Client: Which surface does this minibinder cover? The target is a tetratricopeptide repeat protein from Acidobacteriota.

Target: MFELKRLSMSAIPAALARAERYRLLNEPEEAQSICEDILHVDPSNRDAIVTLILALTDAFPRGAGNAVSRAQEYVAKLGSEYERSYYAGIVAERRARALLDRGGPGRALPAGDWLREAMRAFERAEAVKPVDNDDALLRWNACVRLFQHHPELMVTDEERTAPLMLE

Starting binder: LKLTPAERRELDAIREASRAERRQIMEDFWNQGRDEPDDPEYVAAYEQAEADLLEAVRELVRRARRREQ

Predicted structure:
Amino acid sequence: MFELKRLSMSAIPAALARAERYRLLNEPEEAQSICEDILHVDPSNRDAIVTLILALTDAFPRGAGNAVSRAQEYVAKLGSEYERSYYAGIVAERRARALLDRGGPGRALPAGDWLREAMRAFERAEAVKPVDNDDALLRWNACVRLFQHHPELMVTDEERTAPLMLE
Amino acid sequence: LKLTPAERRELDAIREASRAERRQIMEDFWNQGRDEPDDPEYVAAYEQAEADLLEAVRELVRRARRREQ
Repeated sequence: MFELKRLSMSAIPAALARAERYRLLNEPEEAQSICEDILHVDPSNRDAIVTLILALTDAFPRGAGNAVSRAQEYVAKLGSEYERSYYAGIVAERRARALLDRGGPGRALPAGDWLREAMRAFERAEAVKPVDNDDALLRWNACVRLFQHHPELMVTDEERTAPLMLE
Repeated sequence: LKLTPAERRELDAIREASRAERRQIMEDFWNQGRDEPDDPEYVAAYEQAEADLLEAVRELVRRARRREQ
């Protein structure tokens, strides 16, 4: 039986850089594997947790099984309310984008619901943000632009039910 | 057709119940690890929730029209 080997603590910076490179090469499973090795020896390493969350979200368009639930588990491990809120928003936004990329009838409703969830999370992050950090504002504006480019996501329950009131 | 204040509150409650159901659908599939964007059961569950919303509103409208007759 093969067993996992332990990464030395001094190798962590190079391993993080390698994991990010695998994400850029569109190899998120390799990035996940490296982040797991880091977290095995340094369980609270913030950069490895963030990189792992992002690598898991890279799998959303591919249907990676439990990637959403795994990403949410790692979001909960982030040390600050800002980071938990911001990365909860990232997870929800990327889920919405994956639904939009698939297209077709029936995807607009769940995609819009996920996008509104992302925007609520970015509002929470902005309320507790570090000084001079506008990352959540930038993501909020990106979500607004996504709604502007996809007006089918803006359709509300009131708009969907309004024709029934006219009959 | 003009709804009474009670009927408007019922309409608001119908809409809110549908939003809560759709959140529960997201959470149930998420907790099962079923998070694929094109999962046909996930999409079908959302389509059913929309159909349920429309039917509930149709029934409210029918009752309101009978009241006005």

Consultant: Its two helices and connecting loop cover a stretch running from target V68 and W114, past R102 and R107, to acidic D157 and E158 and greasy L164 and M165. Every structure here, and every gain, loss or tie, is computed rather than measured. Each mutant is made from, and compared with, the best so far, the working design.

Client: What does R15->Y + E47->R do to the binder?

Consultant: Predicted binding is about the same, so neither change is kept. Y15 preserves the arginine's contact with target E158 and hydrogen bond to T161, and also lies against D157. R47 gives up the glutamate's contact with target G106, and the pose shifts.

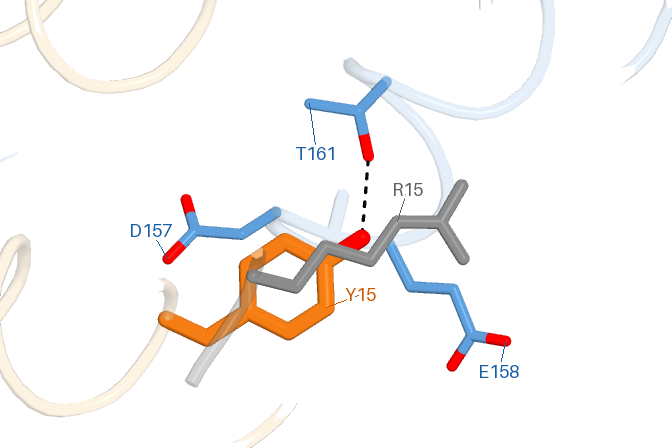
R15->Y is shown by target D157, E158 and T161, with the old side chain gray, the new one orange and the target blue. Here and below, any dashes link polar atoms that lie close in one sampled model; only those that persist from model to model count as bonds in the text.

Client: And R15->F + M26->D + L54->F?

Consultant: That is a better predicted binder and becomes the working design. In the second helix, F54 spreads over target R160, T161 and L164, where leucine reached only L164. In the first, F15 rests on target D157 and E158 without the T161 hydrogen bond, while D26 only grazes W114, which methionine lay against. Broader aromatic packing may help, but the pose shifts and no change is isolated.

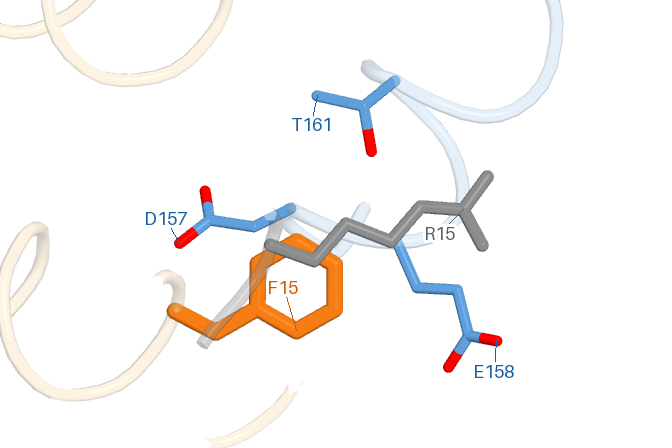
R15->F is shown with target D157, E158 and T161.

Client: How about L53->A + R65->E?

Consultant: It is a far poorer predicted binder, with no reliable pose. L53 normally sits against target D157 and T161, and R65 against E167. Alanine may leave a gap, and glutamate could repel E167.

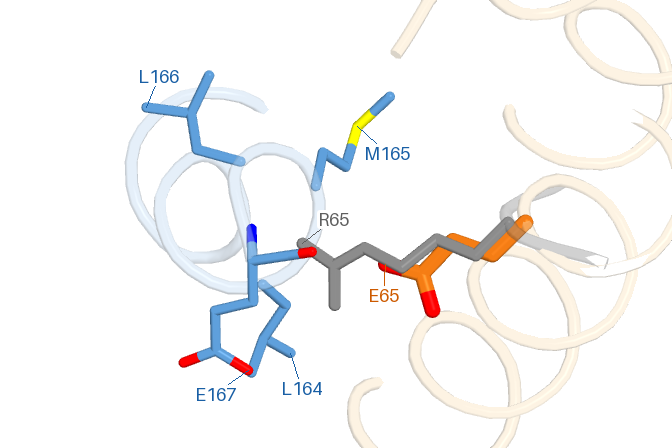
R65->E is shown with target L164, M165, L166 and E167.

Client: S18->E + R65->G?

Consultant: The pair makes a poorer predicted binder. Serine only brushed target D157; E18 forms a salt bridge with target R160 but brings like charge near D157. Glycine loses the target E167 contact and generally weakens helices. Either could be costly.

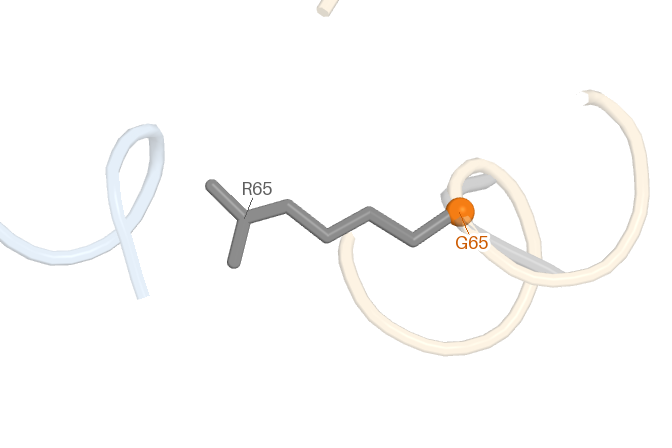
R65->G is shown with the old binder laid onto the new pose and no target residue close enough to draw.

Client: What about R8->N + R22->Q + P37->V?

Consultant: This is a poorer predicted binder, in a shifted pose. The neutral amides lose R8's salt bridge to target E158 and R22's to D113 and D157, plausibly a real cost on this acidic surface. In the loop, valine merely skims target R102, G103 and R107, where proline nestled.

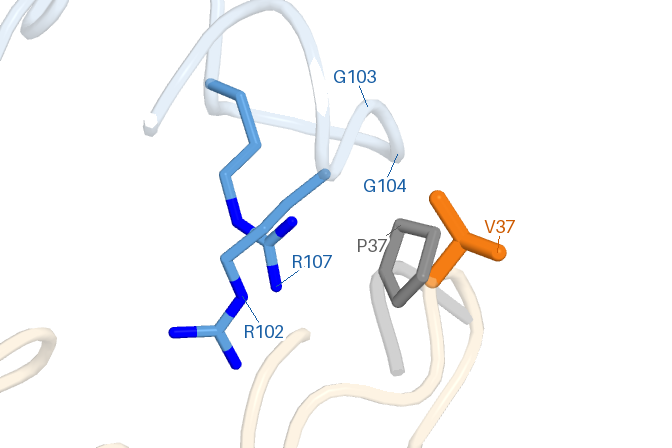
P37->V is shown by target R102, G103, G104 and R107, with the old binder laid onto the new pose.

Client: D26->Q + P37->W + V57->Q?

Consultant: A far poorer predicted binder results, with no trustworthy pose. Tryptophan may crowd proline's place by target R102, and Q57 puts a polar group where valine met target T161 and L164. D26 had little contact to lose, but the causes can't be separated.

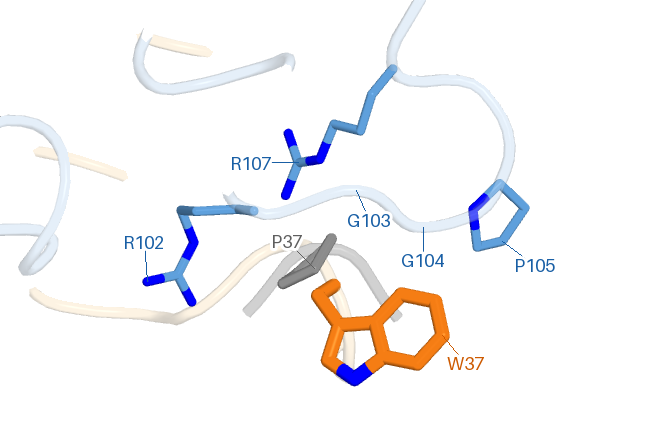
P37->W is shown by target R102, G103, G104, P105 and R107, with the mutant laid onto the earlier pose.

Client: E27->T + Y46->M?

Consultant: These give a better predicted binder and are carried forward. M46 lies on target P110 as tyrosine did, and T27 lightly touches target V68, S69 and W114 instead of Q72. Those contacts explain little, though binder D26 now forms a salt bridge with target R95, so the benefit may be indirect.

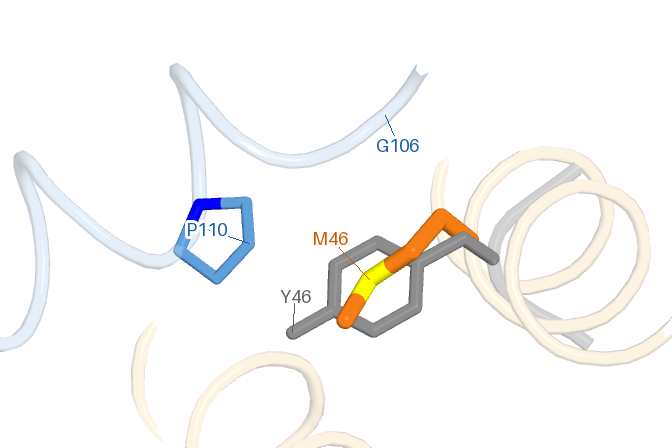
Y46->M is shown with target G106 and P110.

Client: What happens with R19->V + R23->L?

Consultant: The mutant is a better predicted binder and takes over as the working design. Both first-helix positions still rest on target D113, and L23 on W114, although R19's salt bridge to D157 and R23's contact with E117 go. Compact nonpolar side chains may cover this patch at less cost than flexible arginines.

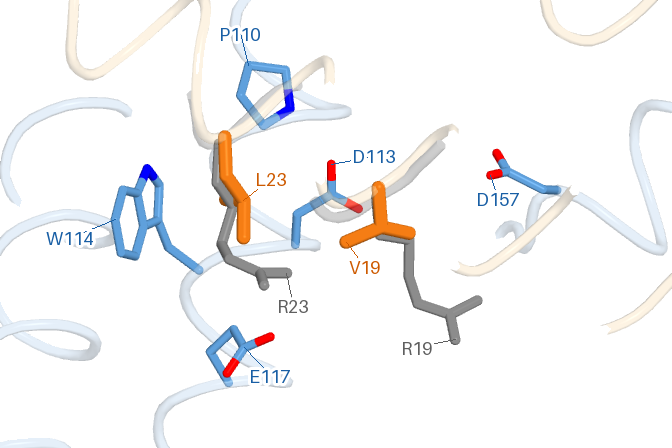
R23->L and R19->V are shown with target P110, D113, W114, E117 and D157.

Client: D39->E + E68->Q?

Consultant: It is an equivalent predicted binder and isn't adopted. Neither loop position 39 nor position 68, at the binder's end, steadily touches the target before or after.

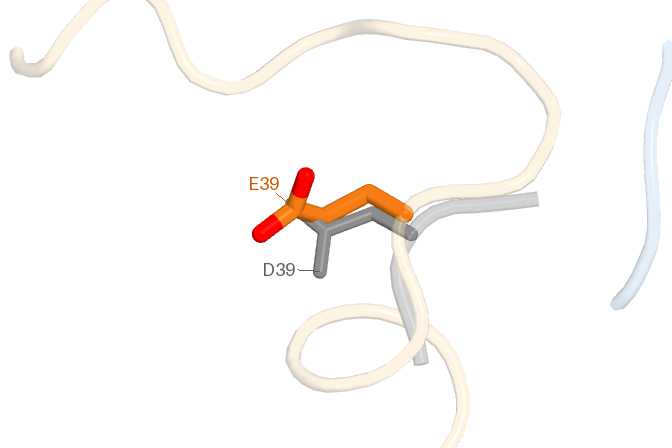
D39->E is shown with no target residue close enough to draw.

Client: T4->N + E68->Q?

Consultant: Predicted binding is essentially unchanged, so the working design stands. Old and new side chains alike stay clear of the target.

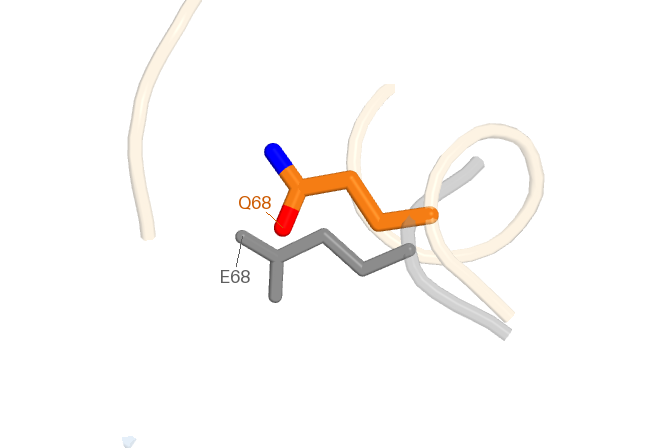
E68->Q is shown with no target residue near enough to appear.

Client: L1->M + Y42->F?

Consultant: This comparable predicted binder is set aside. M1 settles onto target M165, which leucine only grazed. F42 keeps the target R107 contact and adds G106, so the tyrosine hydroxyl seems dispensable here.

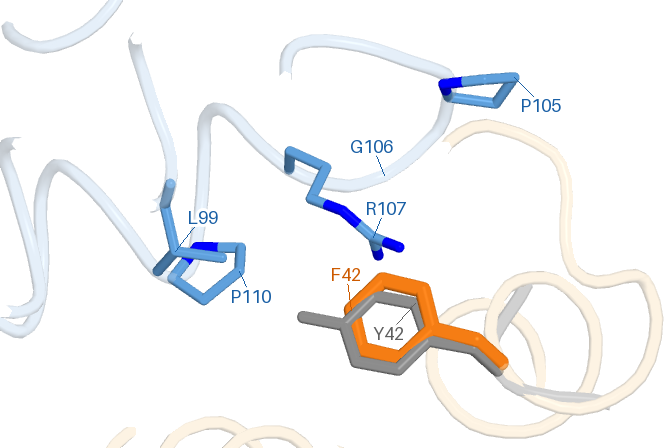
Y42->F is shown with target L99, P105, G106, R107 and P110.

Client: E36->Q + E50->D?

Consultant: It is neither a better nor a poorer predicted binder, and isn't kept. Q36 loses a backbone hydrogen bond to target R107. The shorter D50 no longer lies against target R160 but retains the salt bridge, suggesting that either acid serves.

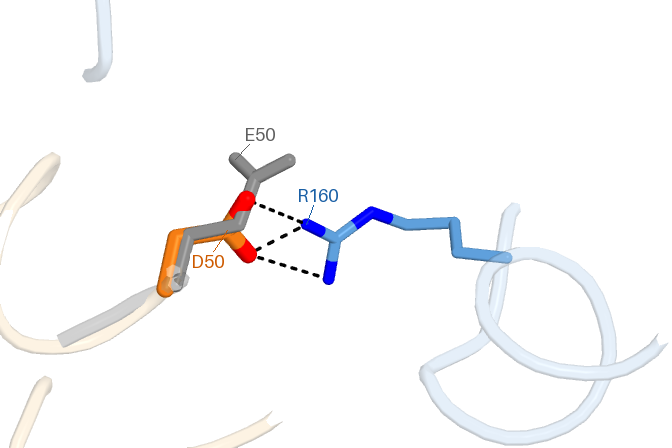
E50->D is shown with target R160.

Client: D35->Q + E36->D + L53->N?

Consultant: Together they make a poorer predicted binder. Neutral Q35 keeps its backbone hydrogen bond to target R102 but loses the salt bridge, and D36 loses the bond to target R107. Polar N53 hardly reaches target D157 and T161. Both the loop's grip and the helix's packing appear to suffer.

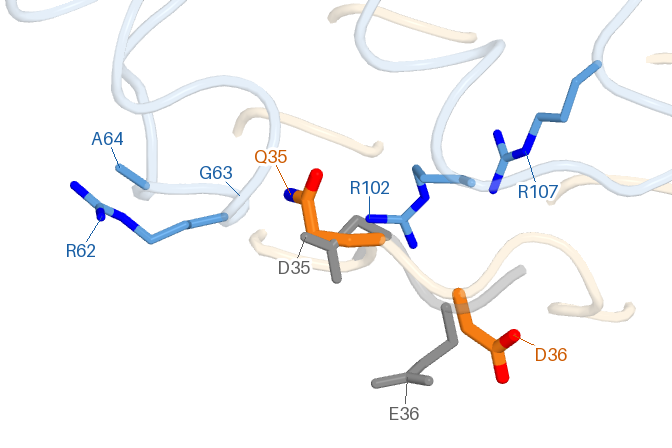
D35->Q and E36->D are shown with target R62, G63, A64, R102 and R107.

Client: N31->D + D35->L + F54->L?

Consultant: That one is a far poorer predicted binder. D31 keeps the hydrogen bond to target S69 and adds bonds to the neighbouring backbone. However, L35 loses both the salt bridge and the hydrogen bond to target R102, and L54 leaves R160 and only brushes T161 and L164. Those losses probably outweigh the new bonds.

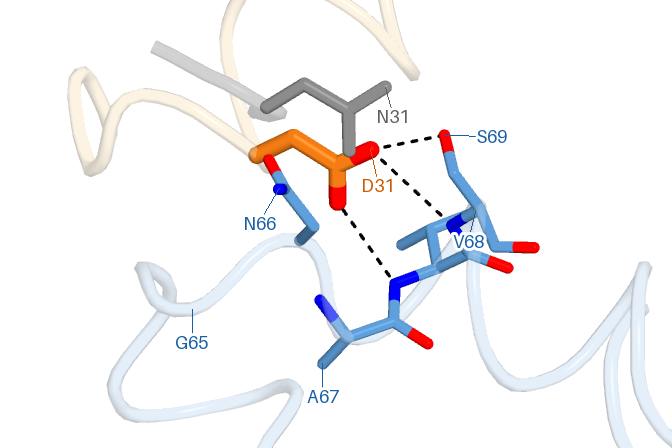
N31->D is shown with target G65, N66, A67, V68 and S69.

Client: D39->E + V43->A + E68->Q?

Consultant: This is a better predicted binder, and all three enter the working design. The other two changes made no difference as a pair, which points to V43->A, at least in their company. Alanine touches target P105 as valine did, E39 just grazes R107, and Q68 stays clear. The smaller side chain may let its neighbours settle, since binder Y42 gains target P110 and binder E36 pairs with target R102.

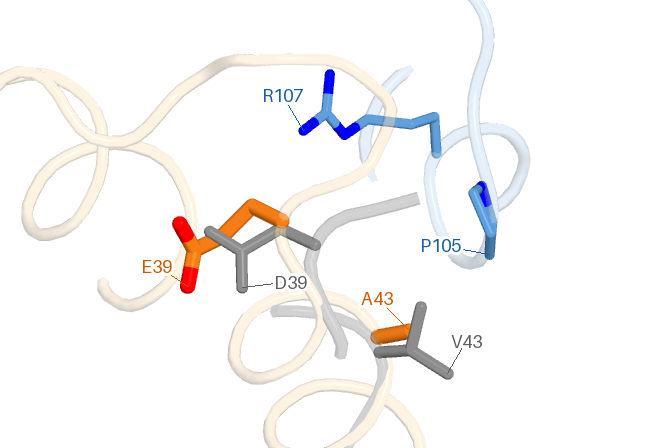
V43->A and D39->E are shown with target P105 and R107.

Client: E36->D + E39->L + L53->F?

Consultant: The outcome is a poorer predicted binder. D36 loses the salt bridge to target R102 and backbone bond to R107, perhaps for lack of reach, and L39 loses its faint R107 contact. F53 adds target R160 to leucine's contacts, yet the combination still falls short.

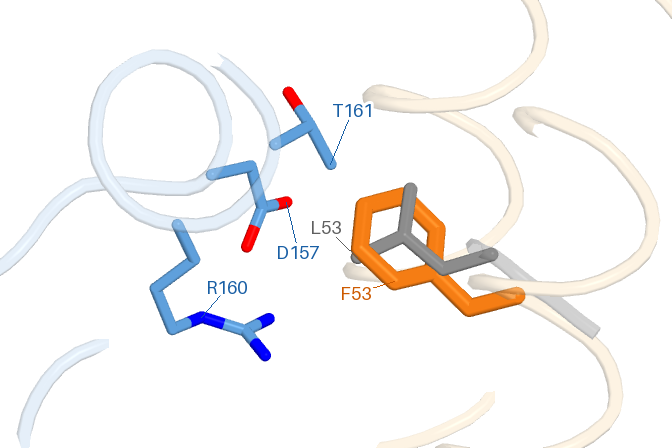
L53->F is shown with target D157, R160 and T161.

Client: D26->E + D35->W + V61->M?

Consultant: They yield a far poorer predicted binder. E26 still touches target L99 and W114, but lacks aspartate's salt bridge to R95 and hydrogen bond to W114. W35 lies against target R102 without pairing with its charge, while M61 meets target M165 as valine did. The lost polar contacts are the likeliest cause.

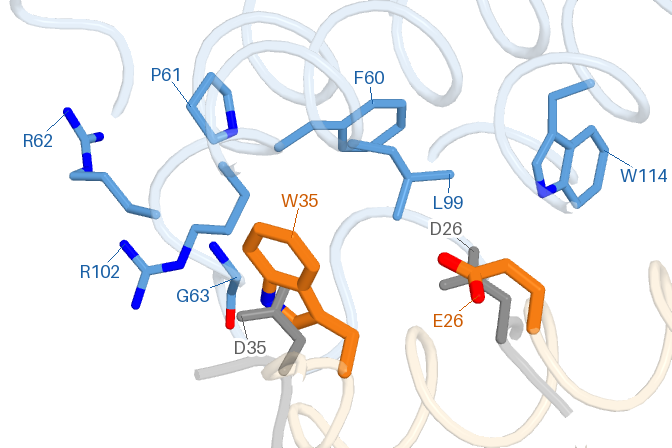
D35->W and D26->E are shown with target F60, P61, R62, G63, L99, R102 and W114.

Client: N31->T + Y42->F + L53->Y?

Consultant: Here the mutant is a far poorer predicted binder. T31 trades the hydrogen bond to target S69 for contact with N66, and binder W30 leaves target F60 and V68. F42, tolerated earlier, swaps target P110 for G106. Y53 adds hydrogen bonds to target D157 and T161, but its bulk may disturb the fit.

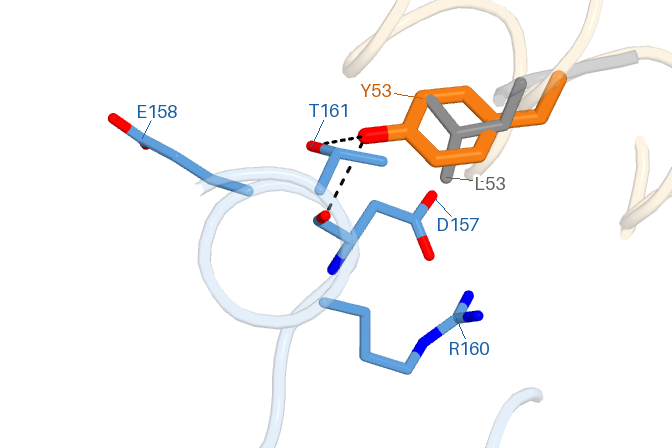
L53->Y is shown with target D157, E158, R160 and T161.

Client: A43->E + R65->M?

Consultant: It comes out a poorer predicted binder. The larger, charged E43 only skims target P105, and binder Y42 loses target P110. M65 gives up arginine's salt bridge to target E167 and hydrogen bond to the L166 backbone. Either loss could account for it.

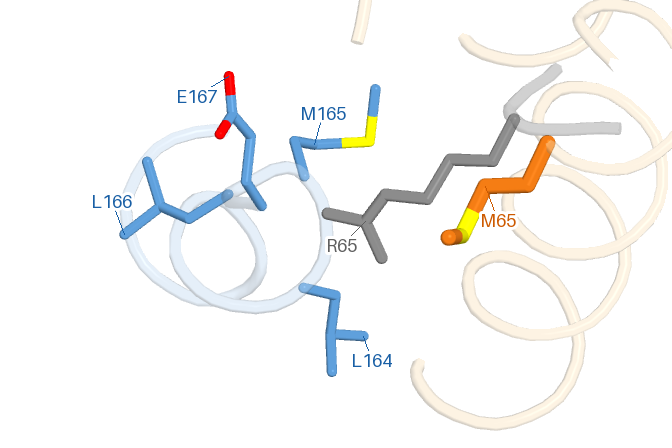
R65->M is shown with target L164, M165, L166 and E167.

Client: Which design is best overall?

Consultant: The one carrying R15->F + R19->V + R23->L + M26->D + E27->T + D39->E + V43->A + Y46->M + L54->F + E68->Q. It is a far better predicted binder than the start, with a confidently modelled interface.

Final binder: LKLTPAERRELDAIFEASVAERLQIDTDFWNQGRDEPDEPEYAAAMEQAEADLFEAVRELVRRARRRQQ

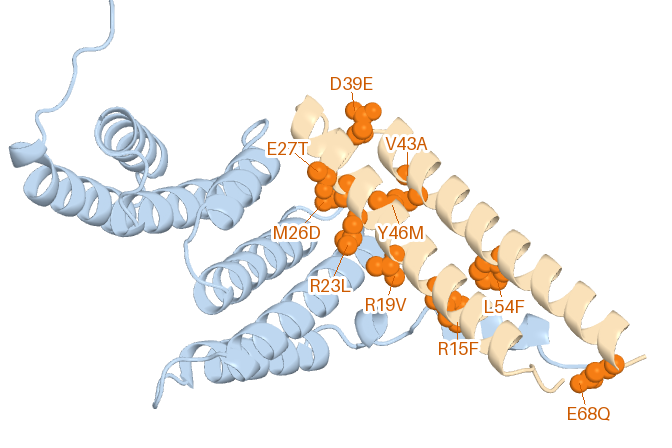
The whole final complex is shown with the target pale blue, the binder pale orange and side chains that differ from the start as orange spheres.

Client: So what does this target want?

Consultant: The predictions favor nonpolar packing supported by matched charges. On the binder, that means aromatic F15 against target D157 and E158, compact V19 and L23 by D113 and W114, and W30 on F60 and V68. The second helix places small A43 on target P105 and M46 on P110, then L53, F54, V57 and V61 along T161 to M165.

Binder acids face target arginines: D26 meets R95, D35 and E36 meet R102, and E50 meets R160. Binder R8, R22 and R65 answer target E158, D113 with D157, and E167.

The predictions discourage replacing binder D26, D35, P37, L53 or R65, shortening E36, stripping the charge from R8 and R22, or enlarging A43. Those changes all come bundled with others, so each warning is an inference. Extra hydrogen bonds alone do not guarantee a better predicted binder.